User: The target is the DEXQ-box helicase domain-containing protein SUV3, an ATP-dependent RNA helicase.

Target sequence: MNSESGVYCGPLKLLASEVFYKTNAAGTKCDLVTGEERRFADPEGKPANHVACTVEMTNLTTVYEVAIIDEIQMMRDPQRGWAWTRALLGLQAKEIHLCGEKSTVRLVEDLMVTTGDQVEIREYKRLTKLNYQDRALGNKHLLLLINL

Starting binder: MKKERKKMRELKEKLKKNPDEVTKKDIEELAKEYVKQFKKDYGMVDNEKTNKIFVFNLEKQKKYFQKIKEENLQ

Co-folded model of the target and the binder:
Amino acid sequence: MNSESGVYCGPLKLLASEVFYKTNAAGTKCDLVTGEERRFADPEGKPANHVACTVEMTNLTTVYEVAIIDEIQMMRDPQRGWAWTRALLGLQAKEIHLCGEKSTVRLVEDLMVTTGDQVEIREYKRLTKLNYQDRALGNKHLLLLINL
Amino acid sequence: MKKERKKMRELKEKLKKNPDEVTKKDIEELAKEYVKQFKKDYGMVDNEKTNKIFVFNLEKQKKYFQKIKEENLQ
């Protein structure tokens, strides 16, 4: 009933596939959802509590415990950037972790003003952990993981 | 984003304090102005899909503030 749930939203099928395989190998059932295919951890096709997907395929109706949006600087991409904006503003999660370039920090901070979420940024080499603060607007906890 | 237009600031404040007075047209106007400003300031992509994402988010905020207002009155 109180199962942990999570979603990884990445820029490439290969990266989502890597998360899918590694998560399942670690003993946590995880599904794969990309524009071209859907793979289930359960051989009978029951949806798993964890999903690895390409950003365009992000499920906005499910409430997750943790969400990761990879390569957040892609919000500037002329063709695909809308999908990162959609994921960031639309995901329902208790914690949202953003990974990407330091150049995106100001954009994210200003976007979160429009939603009322507060962002706390901590810079770590490679595996940056971000502290978060609860915000009155939606009780969302937004964590930024900046990879230089 | 420190230099928001006065109209945008007034709409944001109205959304928070008097959400029932914020119309769908007000939300659509605010979304368009946000998208224009983020494109100008940060190079965020500006298209119809992005605009709809902002509209959806602002509608969620309106519902949130309506809920908070009701809770505070009880």

Expert: All structures and binding outcomes here are computer predictions, not measurements.

User: Binder K49 rests on target W82, and binder N57 hydrogen-bonds to target L89's backbone. After K49->G + N57->S in helix 3, does the binder attach better?

Expert: No, it is predicted to attach far less well, with no reliable pose. Shorter residues may lose both contacts, and glycine can loosen a helix.

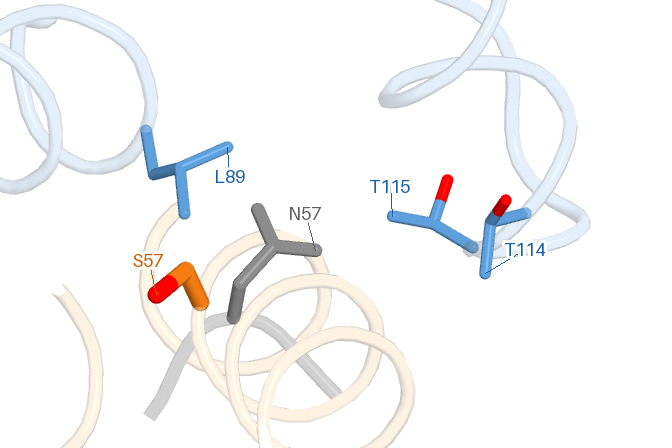
N57->S near target L89, T114 and T115, with the old side chain gray, the new orange and target residues blue. Here and below, any dashes link polar atoms that lie close in one sampled model; the discussion ignores those that don't recur across predictions.

User: What's the verdict on F38->E + K49->F + F65->M? F38, in helix 2, lies against target L107, D110, L111 and T114. K49 touches target W82, and F65 has no steady contact.

Expert: Unfavourable: predicted binding is far weaker, and placement is uncertain. Glutamate plausibly clashes with the greasy leucines and acidic D110, though it isn't tested alone.

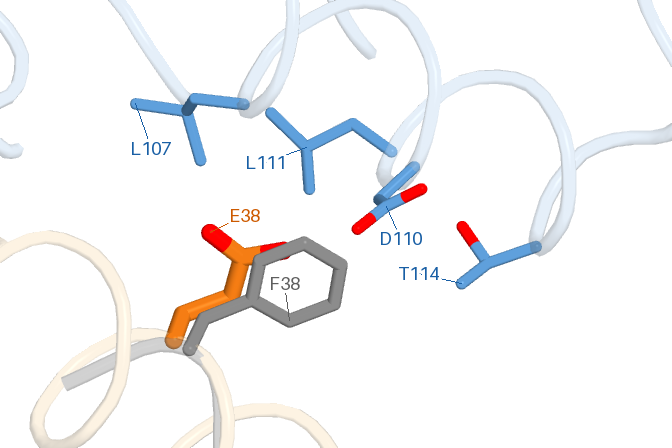
F38->E overlaid on the earlier pose, by target L107, D110 and L111.

User: Does binding get worse or better with F38->L + F54->V? F38 covers that leucine patch, and F54, in helix 3, meets target L89 and L111.

Expert: Far worse, most likely, with no dependable pose. Shrinking both residues may leave the patch underfilled, but either could be responsible.

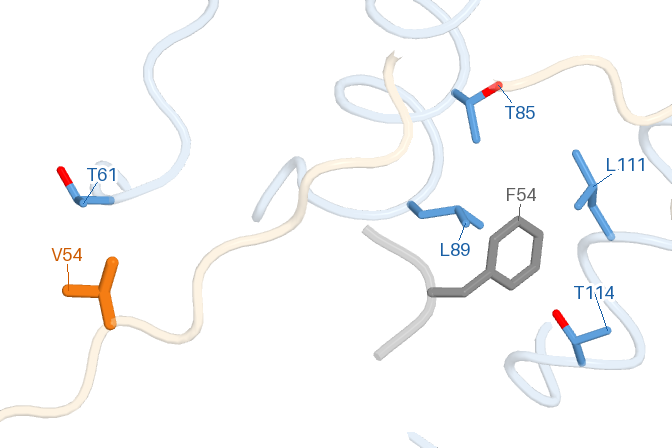
F54->V overlaid on the earlier pose, by target L89 and L111.

User: Consider M1->N + Y34->H + M44->Y. M1 touches target D110, Y34 in helix 2 touches target T114, and loop residue M44 grazes target M75 and T85. Does this raise, lower or preserve binding?

Expert: It lowers predicted binding sharply. No trustworthy pose emerges, so contacts can't explain why.

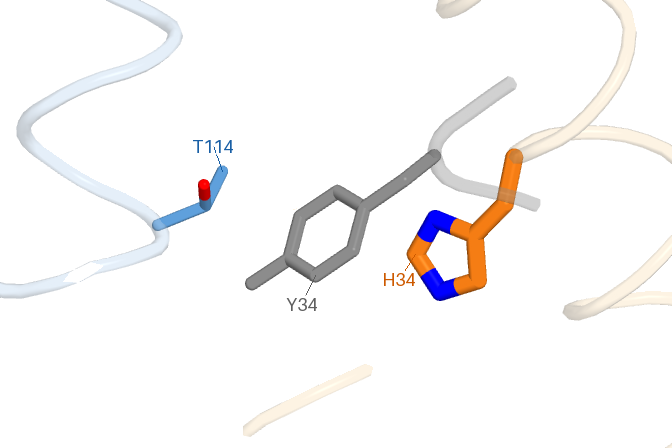
Y34->H overlaid on the earlier pose, by target T114.

User: Does F38->V + V55->A make it bind better? F38 sits on target L107 and L111, while V55 makes no lasting contact.

Expert: No, it is expected to bind worse, and its position is unresolved. Valine may be too short for those leucines, and it suits helices poorly.

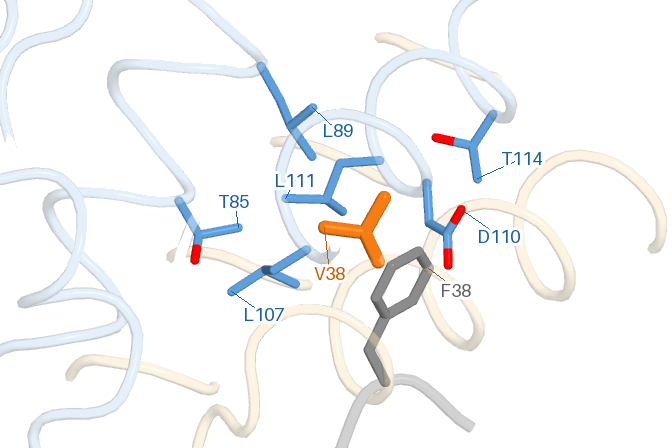
F38->V overlaid on the earlier pose, by target L107 and L111.

User: Loop residue V45 makes a backbone-to-backbone hydrogen bond with target M75 and touches target P78. K49 leans on target W82. Assess whether V45->A + K49->H damages binding.

Expert: It doesn't; predicted binding improves, making this the running best. A45 keeps the backbone bond and now touches target G81, while H49 still meets W82. Binder Q61's hydrogen bond shifts from target T114's backbone to T115's. A smaller residue may seat the loop more snugly, though histidine could also contribute.

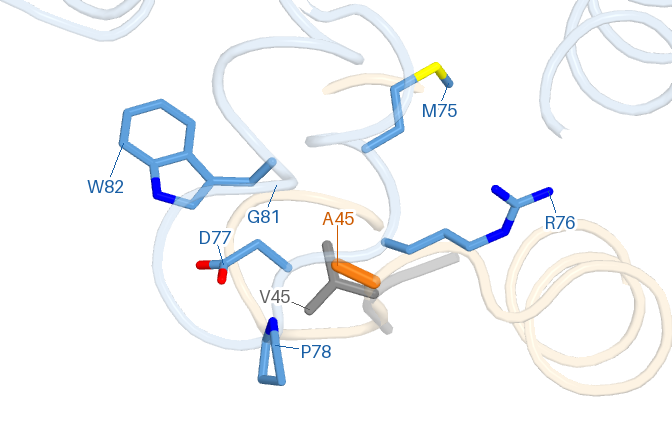
V45->A near target M75, P78 and G81.

User: K12, in helix 1, and Y34 hydrogen-bond to target T114. Y42, in helix 2, lies on target R106 and L107 and bonds to D110 and R76. H49 touches target W82. Does it attach better after K12->H + Y34->N + Y42->F + H49->L?

Expert: No, predicted attachment is far poorer, without a credible pose. Phenylalanine lacks the hydroxyl that probably bonds to D110, one of several possible losses.

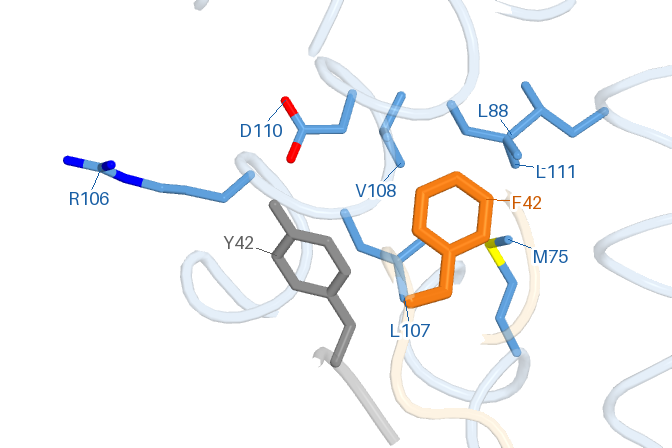
Y42->F overlaid on the earlier pose, by target R106, L107 and D110.

User: M8 skims target T114 and T115, and Y34 touches both, bonding to T114. I53, in helix 3, contacts target W82, T85, R86 and L89. What's the verdict on M8->Q + Y34->F + I53->L?

Expert: Unfavourable, with weaker predicted binding. Q8 loses touch, F34 meets T114 without a hydrogen bond, and L53 keeps only T85 and R86. These losses may add up.

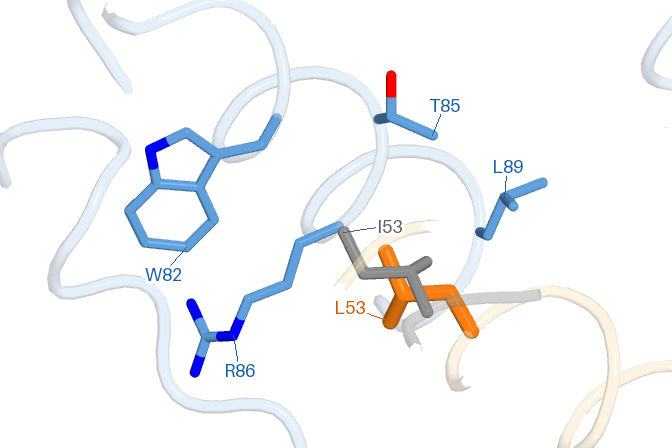
I53->L near target W82, T85, R86 and L89.

User: R5 forms a salt bridge with target D110, F38 covers target L107 and L111, M44 meets target M75, and K60 brushes target Q92. Is binding worse or better with R5->L + F38->Y + M44->R + K60->T?

Expert: Much worse, most likely, and the binder can't be placed reliably. Removing a salt bridge while putting polar groups against greasy surfaces could explain it.

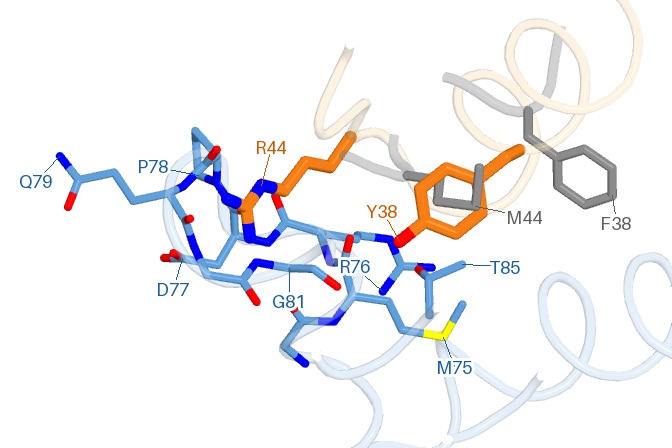
F38->Y and M44->R overlaid on the earlier pose, by target M75, R76 and T85.

User: Consider R5->S + Y42->W + G43->Y + A45->Q. R5 and Y42 bond to target D110, G43 grazes target R76, and A45 pairs with target M75's backbone. Which way does binding go?

Expert: Far down, in the prediction, and the pose changes. W42 bonds to M75's backbone, Y43 lies against R76, and Q45 only grazes R76. Neither S5 nor W42 holds D110. The added bulk may displace the loop.

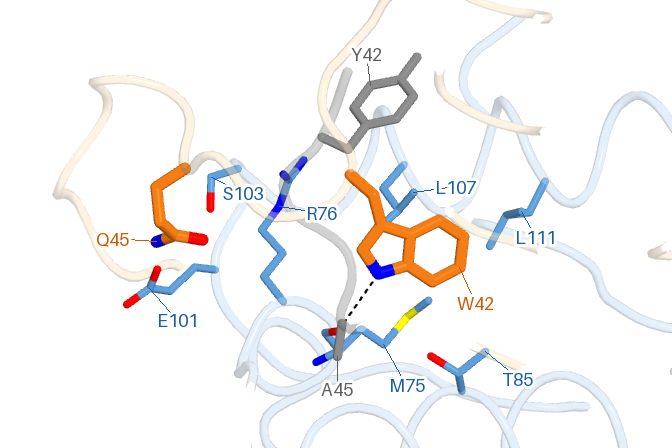
Y42->W and A45->Q near target M75, R76 and L107.

User: H49 touches target W82, I53 spans target W82, T85, R86 and L89, and N57 just reaches target L89 and T115. Does H49->K + I53->A + N57->K make it bind better?

Expert: Yes, predicted binding rises greatly, and this becomes the running best. K49 keeps W82, and A53 keeps T85 and R86. K57 lies along L89 and T115 and forms a salt bridge with target D117. Binder T50 and F54 gain target T85, and binder F56 gains target G90. Alanine may let helix 3 settle closer while lysine adds reach, but their shares are unknown.

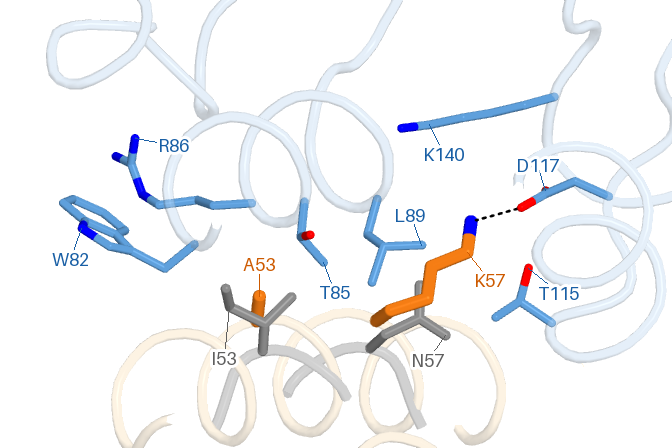
I53->A and N57->K near target T85, R86, L89 and D117.

User: Assess whether Y34->H + F54->L + Y64->M damages binding. Y34 touches target T114, F54 spans target T85, L89 and L111, and Y64 has no steady contact.

Expert: It does; predicted binding suffers badly. H34 retains T114, but L54 keeps only L89, and binder A53 loses its contacts. Together with the earlier valine trial, this suggests position 54 needs phenylalanine's breadth, although both trials also change Y34 or F38.

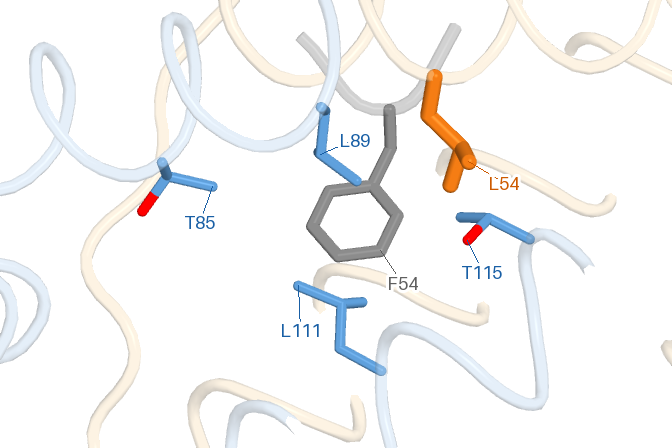
F54->L near target T85, L89 and L111.

User: F38 now contacts target D110, L111 and T114, while E4, K12 and I68 have no steady partners. Does it attach better after E4->Q + K12->L + F38->L + I68->L?

Expert: Yes, it is predicted to attach better, and becomes the running best. L38 sits on target L107 and L111, and L12 reaches T114. Q4 and L68 make no lasting contact. Binder R5 regains its D110 salt bridge and, with binder M8, touches target V113. Closer engagement of helix 1 may help. Leucine is tolerated at 38 here, which casts suspicion on F54->V in their earlier pairing.

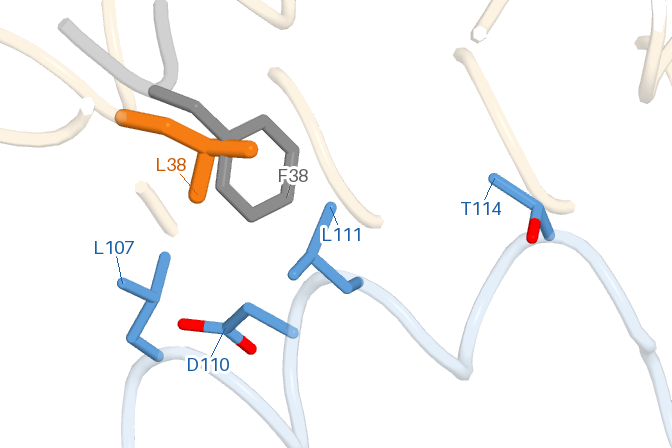
F38->L near target L107, D110 and L111.

User: R5 pairs with target D110, L38 covers target L107 and L111, K60 skims target L60, G90 and Q92, and Q61 bonds to target T114's backbone. What's the verdict on R5->S + L38->A + K60->F + Q61->K?

Expert: Unfavourable, with far weaker predicted binding. A38 loses contact, S5 offers D110 only a hydrogen bond, and F60 grazes Q92. K61 bonds to target T115's backbone and pairs with D117, apparently too little to offset the losses.

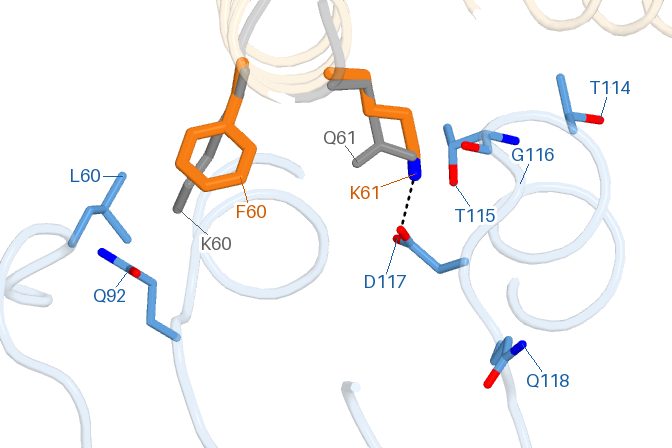
Q61->K and K60->F near target Q92, T115 and D117.

User: Is binding worse or better with R5->T + L38->H + K49->P + K57->L? R5 holds target D110, L38 the target leucines, and K49 target W82. K57 now touches target L89 and T114 and bonds to L89's backbone.

Expert: Far worse, most likely, with no convincing pose. Proline may disrupt helix 3, and the other mutations remove charge or greasy surface.

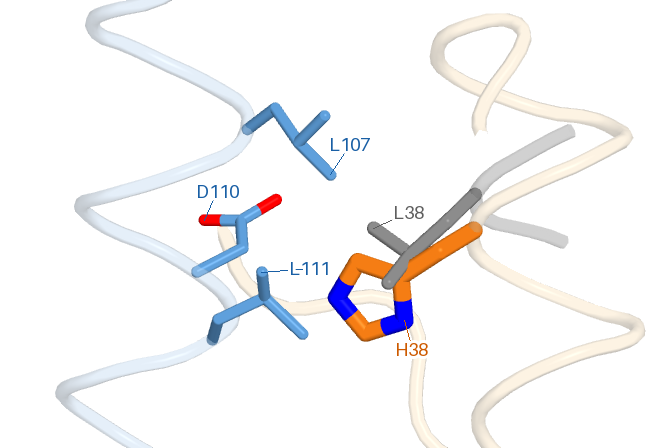
L38->H near target L107, D110 and L111.

User: Consider R9->L + A53->I + K57->A + K60->H. R9 grazes target V113, A53 touches target T85 and R86, K57 holds target L89 and T114, and K60 skims target Q92. Does binding rise, fall or hold?

Expert: It falls steeply in the prediction. L9 meets V113 and I53 adds target W82 and L89, but A57 and H60 lose touch, as does binder T50 with T85. Isoleucine may prop helix 3 away just as lysine's reach disappears.

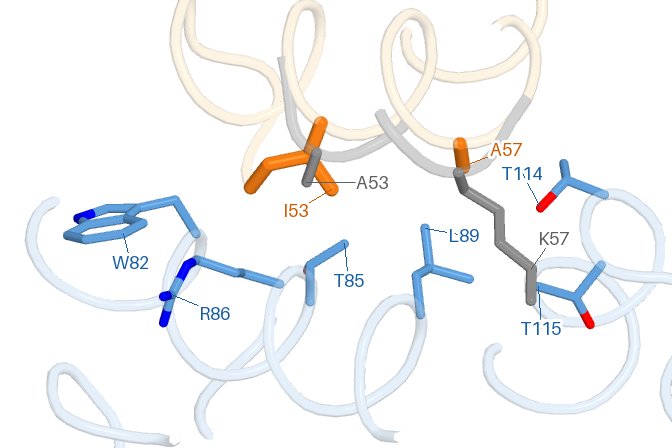
A53->I and K57->A near target T85, R86 and L89.

User: Does R9->A + K57->A make it bind better? R9 only brushes target V113, whereas K57 bonds to target L89's backbone and touches T114.

Expert: No, it is expected to bind worse. A9 makes no steady contact, and A57 touches L89 without the hydrogen bond. Since R9 contacts so little, losing lysine is the likelier cause.

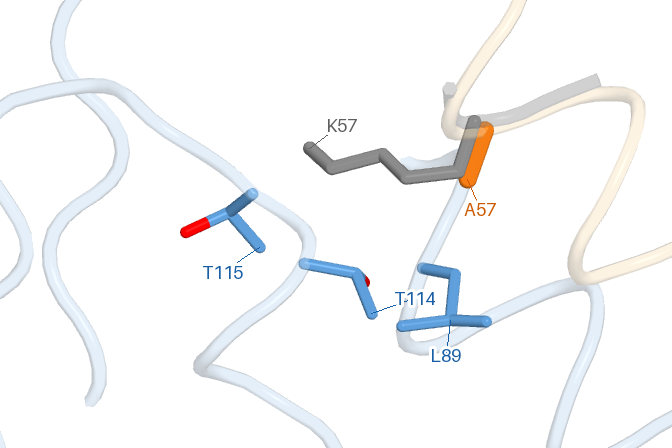
K57->A near target L89, T114 and T115.

User: R5 pairs with target D110 and touches V113, A53 meets target T85 and R86, and K60 grazes target Q92. Assess whether R5->W + A53->Q + K60->S damages binding.

Expert: It does; predicted binding suffers greatly. W5 hydrogen-bonds to D110 but cannot form a salt bridge, Q53 keeps only R86, and S60 loses contact. Binder T50 also leaves T85, again hinting at crowding from position 53.

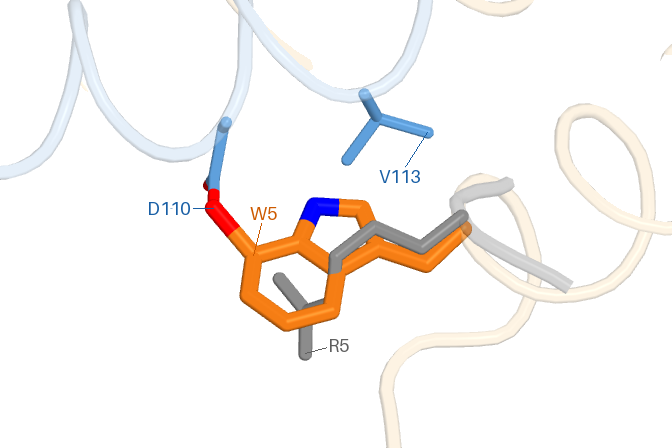
R5->W near target D110 and V113.

User: Y34 bonds to target D110's backbone, A45 to target M75's and K57 to target L89's. Does it attach better after Y34->V + A45->R + K57->F?

Expert: No, it is predicted to attach far less well. V34 touches target T114, R45 target P78, and F57 target L89 and T115. All three hydrogen bonds vanish, and packing apparently cannot replace them.

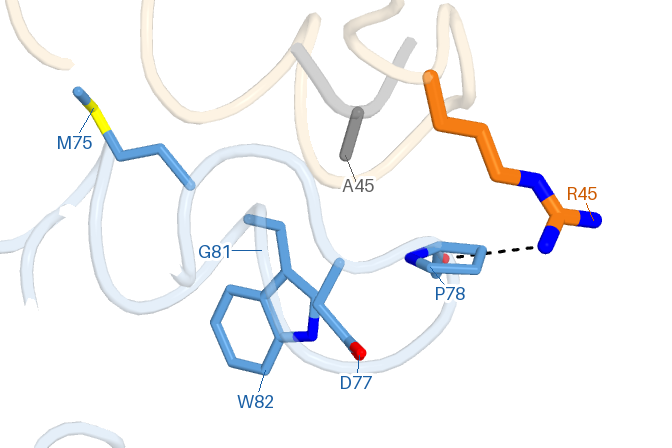
A45->R near target M75, P78 and G81.

User: Which design is best overall, and what does this target want?

Expert: The best carries E4->Q + K12->L + F38->L + V45->A + I53->A + N57->K + I68->L, with K49 restored. Its predicted interface is confident and far better than the starting one.

Final binder: MKKQRKKMRELLEKLKKNPDEVTKKDIEELAKEYVKQLKKDYGMADNEKTNKAFVFKLEKQKKYFQKLKEENLQ

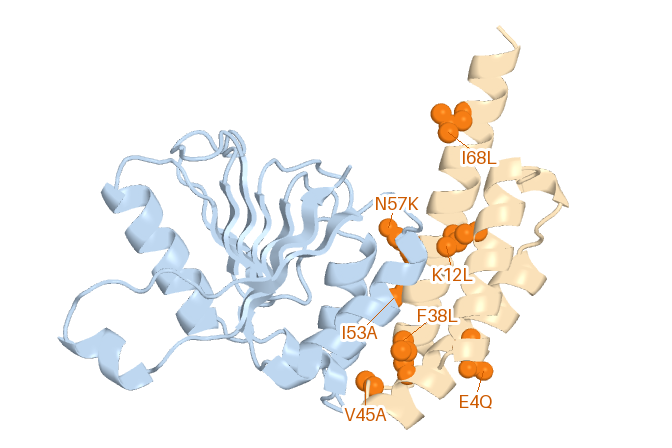
The final complex, target pale blue and binder pale orange, with changed side chains as orange spheres.

Mutations always come in groups, so individual preferences are inferences. The predictions favor a hydrophobic center over target L89, L107 and L111, built from binder F54, M44 and leucine or phenylalanine at 38. Around it, they favor R5 and Y42 holding target D110, Y34 bonding to its backbone, and M8 and L12 lying on target T114.

Small residues seem to suit 45, where the binder's backbone pairs with target M75, and 53, where helix 3 passes target T85 and R86. K49 covers target W82, while the long, polar K57 and Q61 reach the backbones of target L89 and T114.

The predictions argue against short or polar residues at 38, shrinking F54, bulk at 45 or 53, and giving up R5 or K57.